Scientist: The target is an N-acetyltransferase from Planctomycetota, possibly one domain of it: MMNAMIPLHRDRDFTFRFAEDRMIPRFHLEGVETGRSIAVYRLNPETGGRLDLITTAVTGDGGWVTLAEPILVRAGEGFIAVPSEPGA

The starting design is a 91-residue minibinder: SLRAEAREKVRKHYREDSPDGLFKFYRSVFREIAREGRRRGDKELARRKMAEAERIFKEVVREELPPEKIQDALSIVDMALHYAMLDLEAQ

A model of the two together, with the target as the first chain:
């Protein structure tokens, strides 16, 4: 069975791609501290790059990001979560 | 049993809206499978066992939760599996 998330993790970007339609109200960023600003971009399914900025958020406890509005993805779509650079 | 434990955790999650607790339970199961597979040098067996656990977890989610809560819980299984697969494949 195909995993609904394909592991595409690089550097500080967190790439999430879904094999099935999903409504994503929250996601987990392993290793990211509480209070980090997160930019969320739509994933280009052909290149793996960032498309439009969808929203911004802030990590809560345990690396959890809860979105004010869920992200709707269709099968094959996804998003990229980009933690802010410290002190940039 | 794994199914019975999963049922308990899903019911607790529903009652308490506790995504972190459910995530950690799933992650602990997947990571144990990954660790056993690495110890035995048999990543394919680990992948099969993770797929079976994934199937059980998702079945329980669909059995126990009302329709409006199912997608959120399925994504929690997906996220926990994602991180365990990264651990398994990193070697």
């Amino acid at each position: 069975m195909m995993n609904a998330m394909i592991p595409l993790h690089r550097d500080r970007d967190f790439t999430f791609r879904f094999a099935e339609d999903r409504m994503i109200p929250r996601f987990h960023l392993e290793g990211v501290e509480t209070g980090r600003s997160i930019a969320v971009y739509r994933l280009n399914p052909e290149t793996g790059g960032r498309l439009d900025l969808i929203t911004t958020a802030v990590t809560g406890d345990g690396g959890w990001v809860t979105l004010a509005e869920p992200i709707l993805v269709r099968a094959g779509e996804g998003f990229i979560a980009v933690p802010s650079e410290p002190g940039a | 049993s794994l199914r019975a434990e999963a049922r308990e955790k899903v019911r607790k999650h529903y009652r308490e809206d506790s995504p972190d607790g459910l995530f950690k339970f799933y992650r602990s199961v997947f990571r144990e499978i990954a660790r056993e597979g690495r110890r035995r040098g048999d990543k394919e067996l680990a992948r099969r066992k993770m797929a079976e656990a994934e199937r059980i977890f998702k079945e329980v989610v669909r059995e126990e939760l009302p329709p409006e809560k199912i997608q959120d819980a399925l994504s929690i299984v997906d996220m926990a599996l994602h991180y365990a697969m990264l651990d398994l494949e990193a070697q």

What does the site look like?

Colleague: It is mostly strands, carrying the target's Phe14, Phe16, Phe18, Phe27, His28 and Trp64, along with the positive Arg22 and Arg26. Its loops add Glu20 and Glu30. The binder meets it mainly through helices 2 and 4. All the structures and changes in binding here come from computation, not measurement.

Scientist: The binder's Asp20 hydrogen-bonds to target Trp64, and its Met79 lies against target Phe27 and Trp64. What do Asp20Leu and Met79Gln do together?

Colleague: Predicted affinity decreases relative to the start, and the mutant has no reliable placement. Leucine cannot make aspartate's hydrogen bond, which may matter, but either mutation could be responsible.

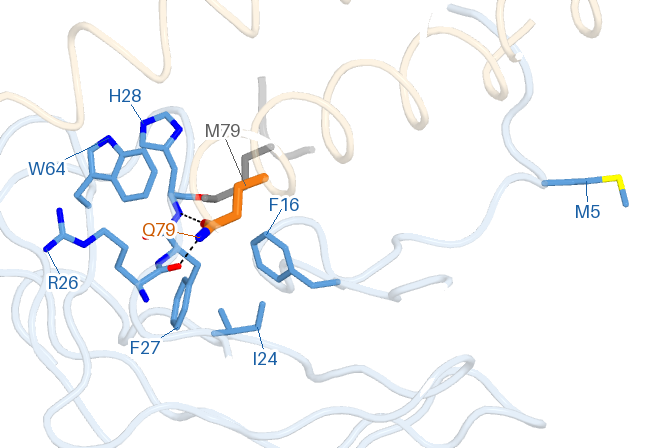
Met79Gln, with the old side chain in gray, the new in orange, and target residues including Phe27 and Trp64 in blue. Each close-up shows one of several predicted models, with close polar atoms joined by dashes; the text follows the consensus of the predictions, so the two can differ.

Scientist: What about His82Phe, where the helix 4 histidine touches target Met5?

Colleague: It decreases predicted affinity, leaving the binding geometry uncertain. Phenylalanine is larger and lacks histidine's polar nitrogens, so size or polarity may matter here.

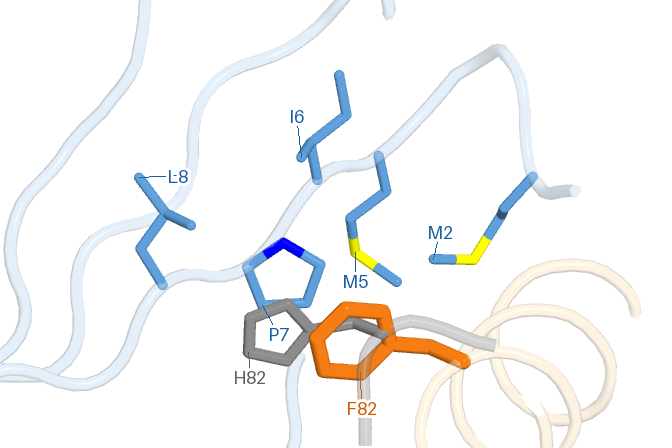
His82Phe, with target Met2, Met5 and Ile6.

Scientist: Binder Asp17, in a loop, forms a salt bridge with target Arg26, while Glu54 in helix 3 has no lasting target contact. How does Asp17Asn with Glu54Arg fare?

Colleague: Predicted affinity decreases, and no dependable arrangement emerges. Neutral asparagine gives up the charge pairing, a plausible cost, though the charge reversal at 54 could also contribute.

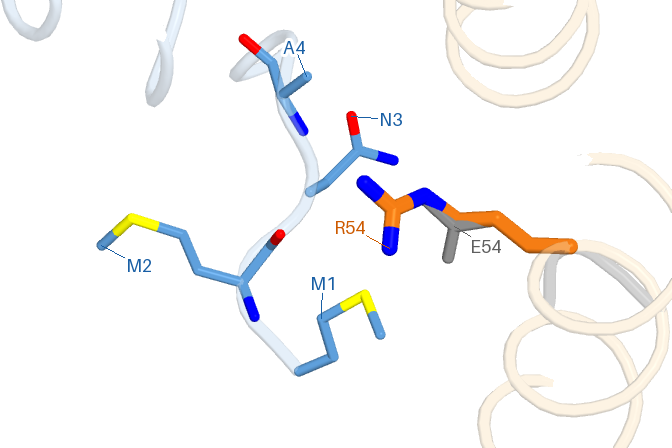
Glu54Arg laid onto the earlier design's pose, with target Met1, Met2 and Asn3.

Scientist: In helix 4, Gln71 grazes target Asp21, Arg22 and Met23, and Asp78 forms a salt bridge with that arginine. What about Gln71Glu with Asp78Thr?

Colleague: The pair decreases predicted affinity. The new contacts are uncertain, but an added acid at 71 apparently does not make up for the one removed at 78.

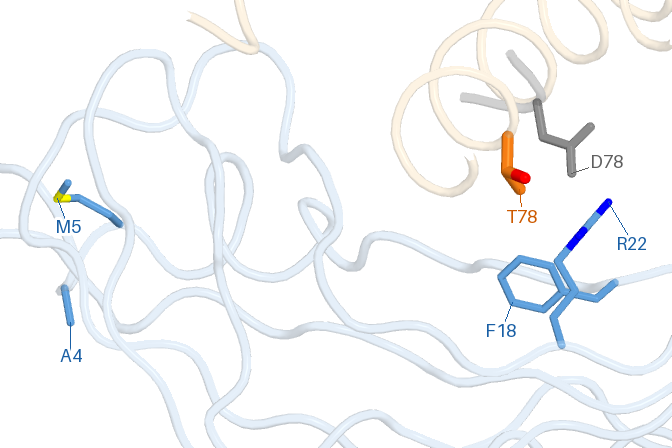
Asp78Thr, with target Phe18 and Arg22.

Scientist: And Tyr83His? That helix 4 tyrosine hydrogen-bonds to the backbone of target His28 and rests against target Glu30.

Colleague: Here predicted affinity decreases, with no clear binding mode. Histidine is shorter and probably cannot reach the backbone as tyrosine's hydroxyl does.

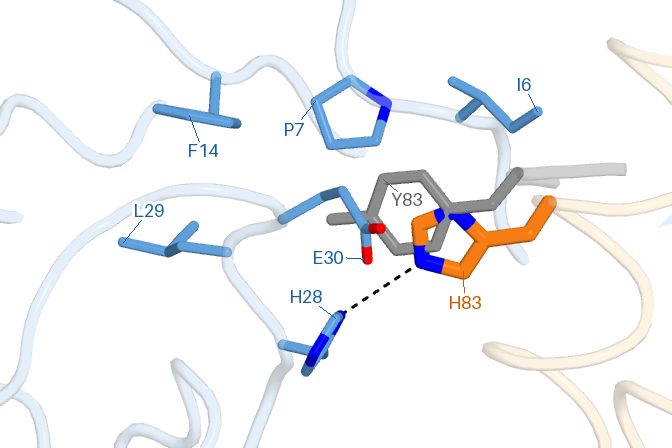
Tyr83His, with target Phe14, His28 and Glu30.

Scientist: What happens with Asp78Pro alone, replacing the partner of target Arg22?

Colleague: Predicted affinity decreases, and the mutant cannot be placed with confidence. Proline removes the charge and tends to disrupt helices, and either could explain it.

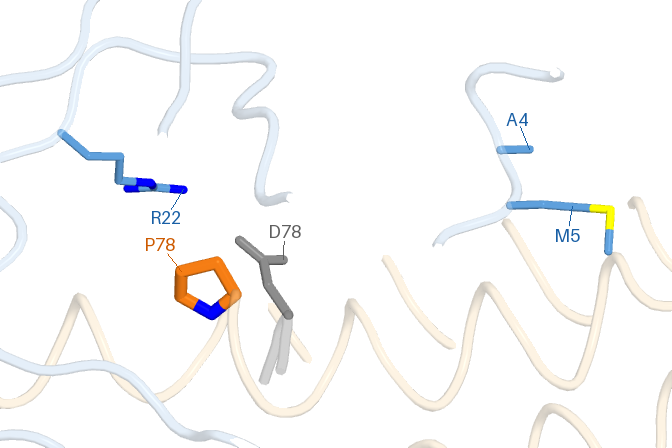
Asp78Pro, with target Ala4, Met5 and Arg22.

Scientist: Suppose Asp20Trp comes with His82Val, changing the residues that meet target Trp64 and Met5, respectively.

Colleague: That decreases predicted affinity and leaves the interface unresolved. Both polar side chains become hydrophobic, one bulky and one branched. Losing aspartate's hydrogen bond may hurt, as may valine's poor fit to helices.

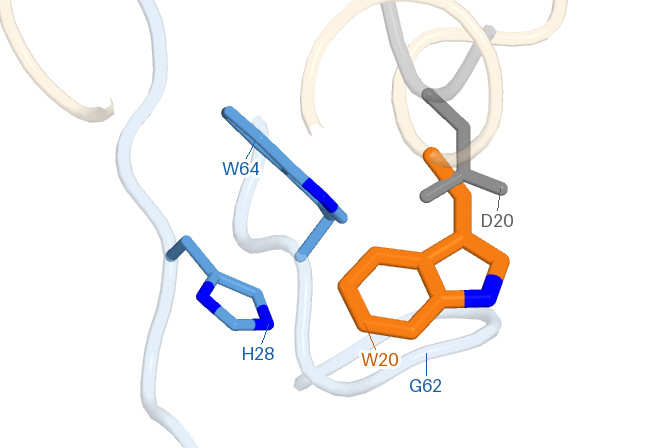
Asp20Trp, with target His28, Gly62 and Trp64.

Scientist: How about Asp78Arg, at the salt bridge to target Arg22?

Colleague: There is a decrease in predicted affinity, without a trustworthy structure. Arginine would put like charges together, but the threonine and proline mutants suggest that simply losing the acid is costly. The starting design remains the running best.

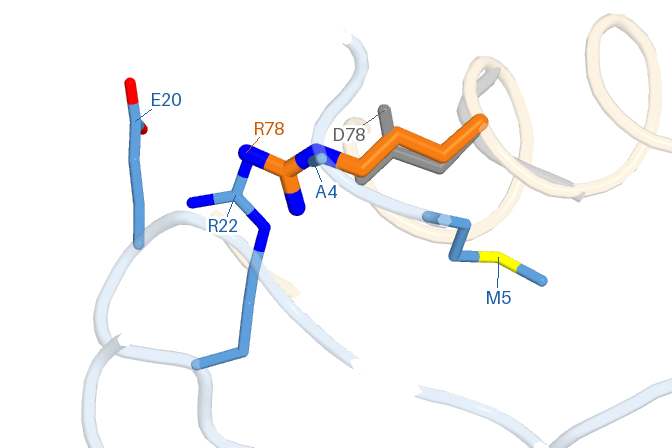
Asp78Arg laid onto the earlier design's pose, with target Glu20 and Arg22.

Scientist: Phe23 in helix 2 sits against target His28 and Trp64. What does Phe23Tyr do?

Colleague: Predicted affinity increases, and this mutant becomes the running best. Tyrosine keeps the ring contacts and adds hydrogen bonds to target His28 and Glu30, so its hydroxyl likely suits the polar rim of this aromatic patch. Elsewhere, binder Arg62 gains a salt bridge with target Glu20 and binder Tyr83 meets target Phe14, while binder Asp17 loses its bridge to target Arg26.

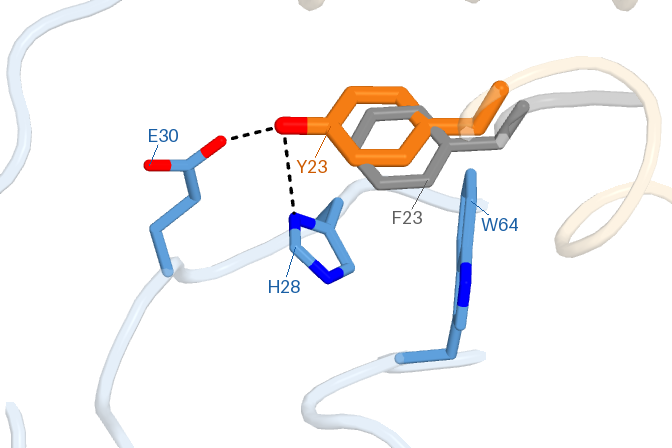
Phe23Tyr, with target His28, Glu30 and Trp64.

Scientist: With Tyr23 carried forward, binder His82 touches target Phe16, and Lys58 in helix 3 is near the like-charged target Arg22. What about Lys58Ala with His82Thr?

Colleague: Predicted affinity decreases sharply, and the docking is uncertain. Removing a repulsion ought to help, so suspicion falls on losing histidine's ring, although the two effects are not separated.

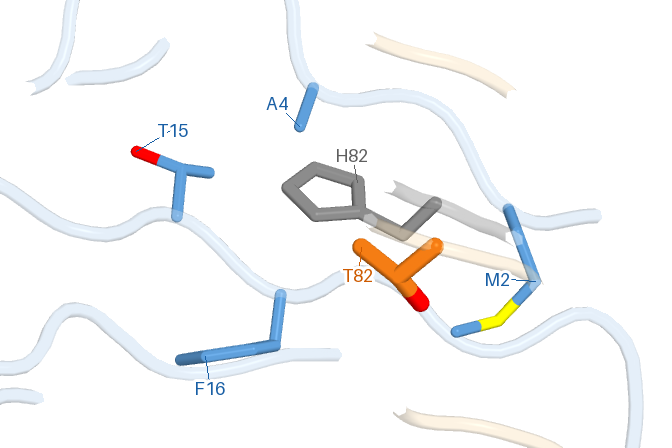
His82Thr, with target Thr15 and Phe16.

Scientist: In helix 2, Asp20 hydrogen-bonds to target Trp64 and Arg27 pairs with target Glu30. What comes of Asp20Leu with Arg27Ala?

Colleague: A large decrease in predicted affinity, with no settled orientation. Neither replacement can keep those polar interactions, which probably help hold this helix in position.

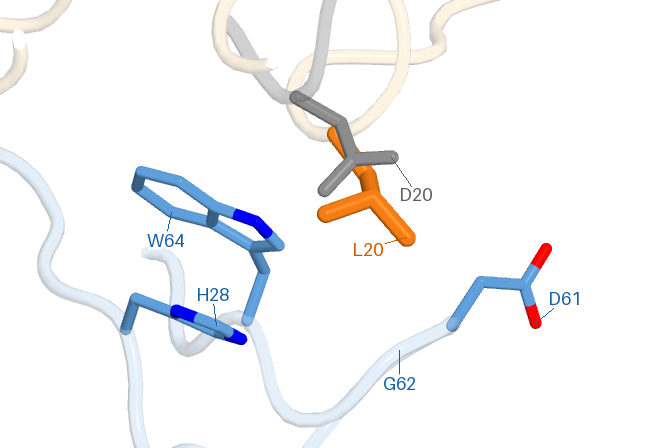
Asp20Leu, with target His28, Asp61 and Trp64.

Scientist: And Pro19Gln? The proline lies early in helix 2, against target Arg26.

Colleague: Predicted affinity decreases, and glutamine's contacts cannot be read reliably. Proline's compact, rigid ring may supply a fit that a flexible polar side chain lacks.

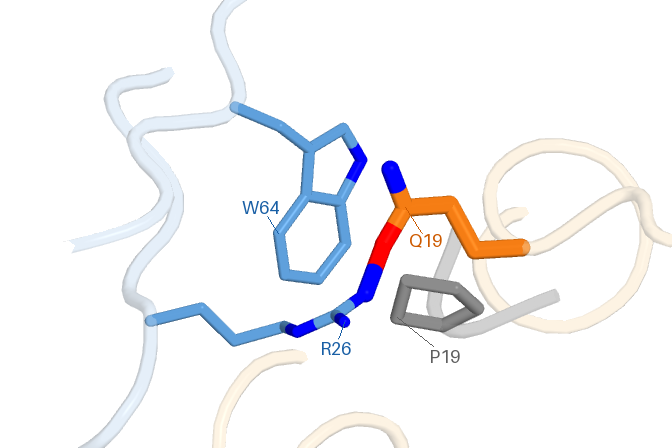
Pro19Gln, with target Arg26 and Trp64.

Scientist: Binder Tyr23 contacts target His28, Glu30 and Trp64, whereas Leu81 in helix 4 has no consistent partner on the target. How does Tyr23His with Leu81Met do?

Colleague: It increases predicted affinity, so both mutations join the running best. His23 still lies against target His28 and Trp64 and hydrogen-bonds to His28, but the bond to Glu30 is gone. Binder Met81 finds no steady partner, and binder Asp17 regains its bridge to target Arg26. The smaller ring might let that loop settle, but the contacts do not establish which mutation helps.

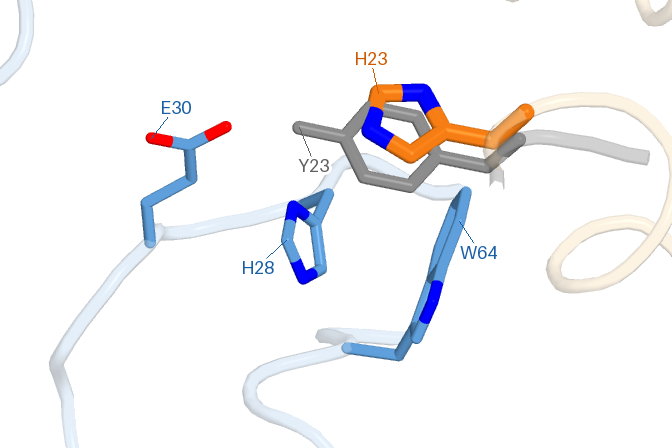
Tyr23His, with target His28, Glu30 and Trp64.

Scientist: Now binder Pro19 touches target Arg26 and Trp64, and binder Asp78 touches target Phe18 while bridging to Arg22. What about Pro19Gln with Asp78Ile?

Colleague: Predicted affinity decreases steeply, and no convincing complex results. Isoleucine might suit the phenylalanine, but it cannot pair with arginine. Both mutations probably cost something, given the earlier mutants at these positions.

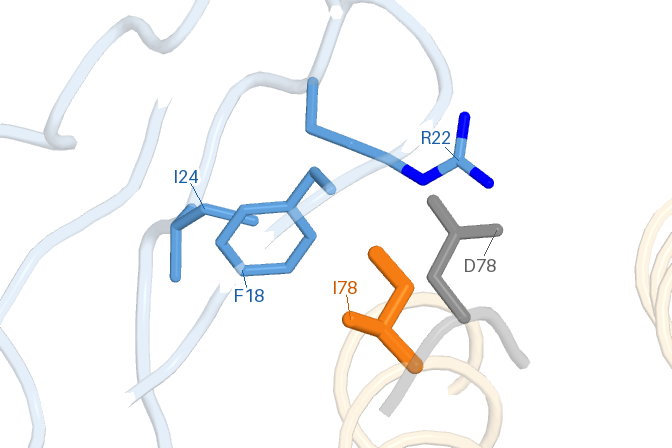
Asp78Ile, with target Phe18, Arg22 and Ile24.

Scientist: In helix 4, Asp72 touches target Pro25 and bridges to Arg26, while Met79 now rests on target Phe16 and Phe27. What do Asp72Glu and Met79Gln give?

Colleague: An increase in predicted affinity, and both are carried forward. Glu72 keeps aspartate's partners. Gln79 keeps the aromatic contacts and adds hydrogen bonds to the backbone of target Arg26 and His28. Binder Asp17 also gains a backbone hydrogen bond to target Arg26, while binder His23 loses its bond to target His28.

Glutamine's amide can both donate and accept, which plausibly suits an exposed strand backbone, though neither mutation is isolated. Met79Gln also appears in the first mutant, so its partner mutation or the surrounding design seems to matter.

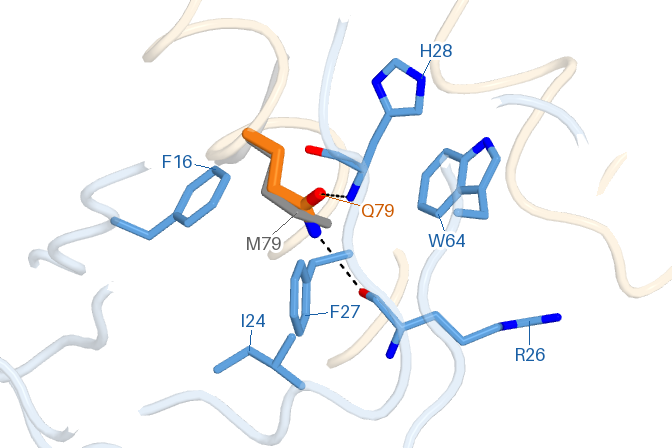
Met79Gln, with target Phe16, Arg26, Phe27 and His28.

Scientist: From there, what about Pro19Asn with Gln79Phe? The proline touches target Arg26 and Trp64, and the glutamine has those aromatic and backbone contacts.

Colleague: Predicted affinity decreases greatly. Phe79 nestles among target Phe16, Phe18, Ile24 and Phe27 but loses the backbone hydrogen bonds, and Asn19 touches only target Trp64. Binder Asp17 loses its links to target Arg26, and binder Asp20 no longer presses against target Trp64. Extra hydrophobic contact apparently cannot repay these combined losses.

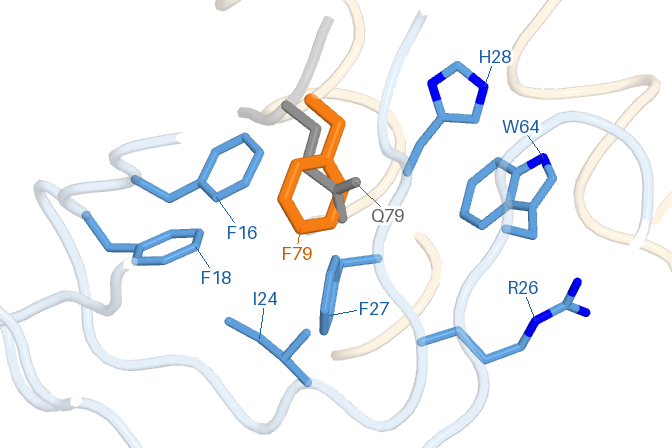
Gln79Phe, with target Phe16, Phe18, Ile24 and Phe27.

Scientist: Binder Gln79 bonds to the target backbone at Arg26 and His28. Binder Tyr83 now does so at His28 and Glu30, while touching target Phe14, Phe16 and Glu30. What happens with Gln79Glu and Tyr83Trp?

Colleague: They decrease predicted affinity by a wide margin, leaving the placement in doubt. Charged glutamate cannot donate a hydrogen bond, and tryptophan is bulkier and lacks the hydroxyl, so either could disturb the pairing with the backbone.

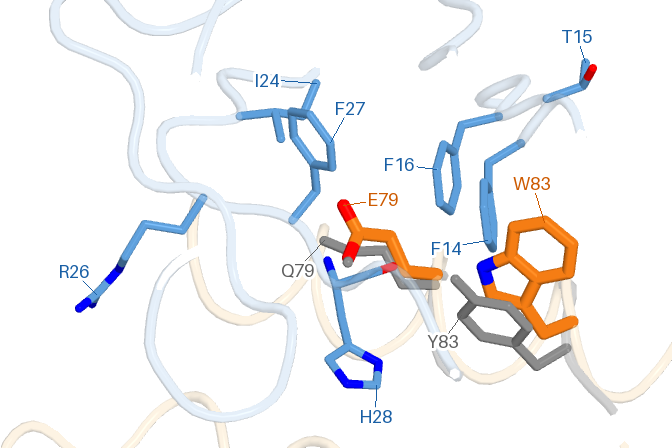
Gln79Glu and Tyr83Trp laid onto the earlier design's pose, with target Phe14, Phe16, Arg26 and His28.

Scientist: Which design is best overall?

Colleague: The one carrying Phe23His, Asp72Glu, Met79Gln and Leu81Met. Its predicted affinity is far above the starting design's, and its interface is modelled with confidence: SLRAEAREKVRKHYREDSPDGLHKFYRSVFREIAREGRRRGDKELARRKMAEAERIFKEVVREELPPEKIQEALSIVDQAMHYAMLDLEAQ

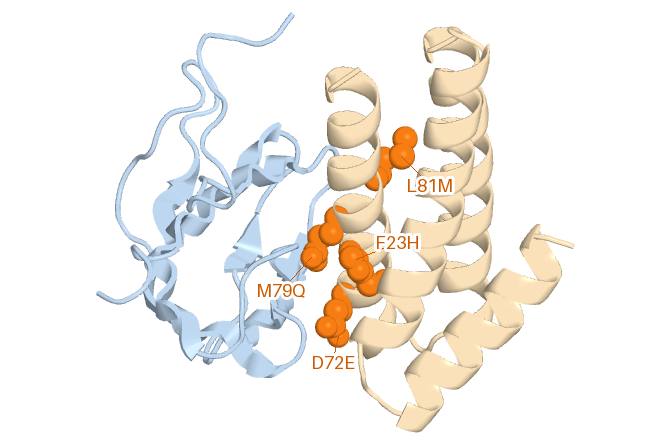
The final complex, with the target in pale blue, the binder in pale orange and the side chains that differ from the start as orange spheres.

Scientist: So what does this target want from a binder?

Colleague: The predictions favor side chains that cover its aromatic residues while hydrogen-bonding to its backbone, as binder Gln79 and Tyr83 do. Beside target His28 and Trp64, they favor a polar ring at binder position 23, with Pro19 and Asp20 retained nearby. Histidine is preferred at 82, against target Phe16. Around this core, charges are matched: binder acids at 17 and 72 face target Arg26, binder Asp78 faces target Arg22, and binder arginines at 27 and 62 face target Glu30 and Glu20.

They argue against removing the acid at 78, replacing Pro19 or Tyr83, and trading hydrogen bonds at 20 or 79 for hydrophobic bulk, though that last point rests on paired mutations.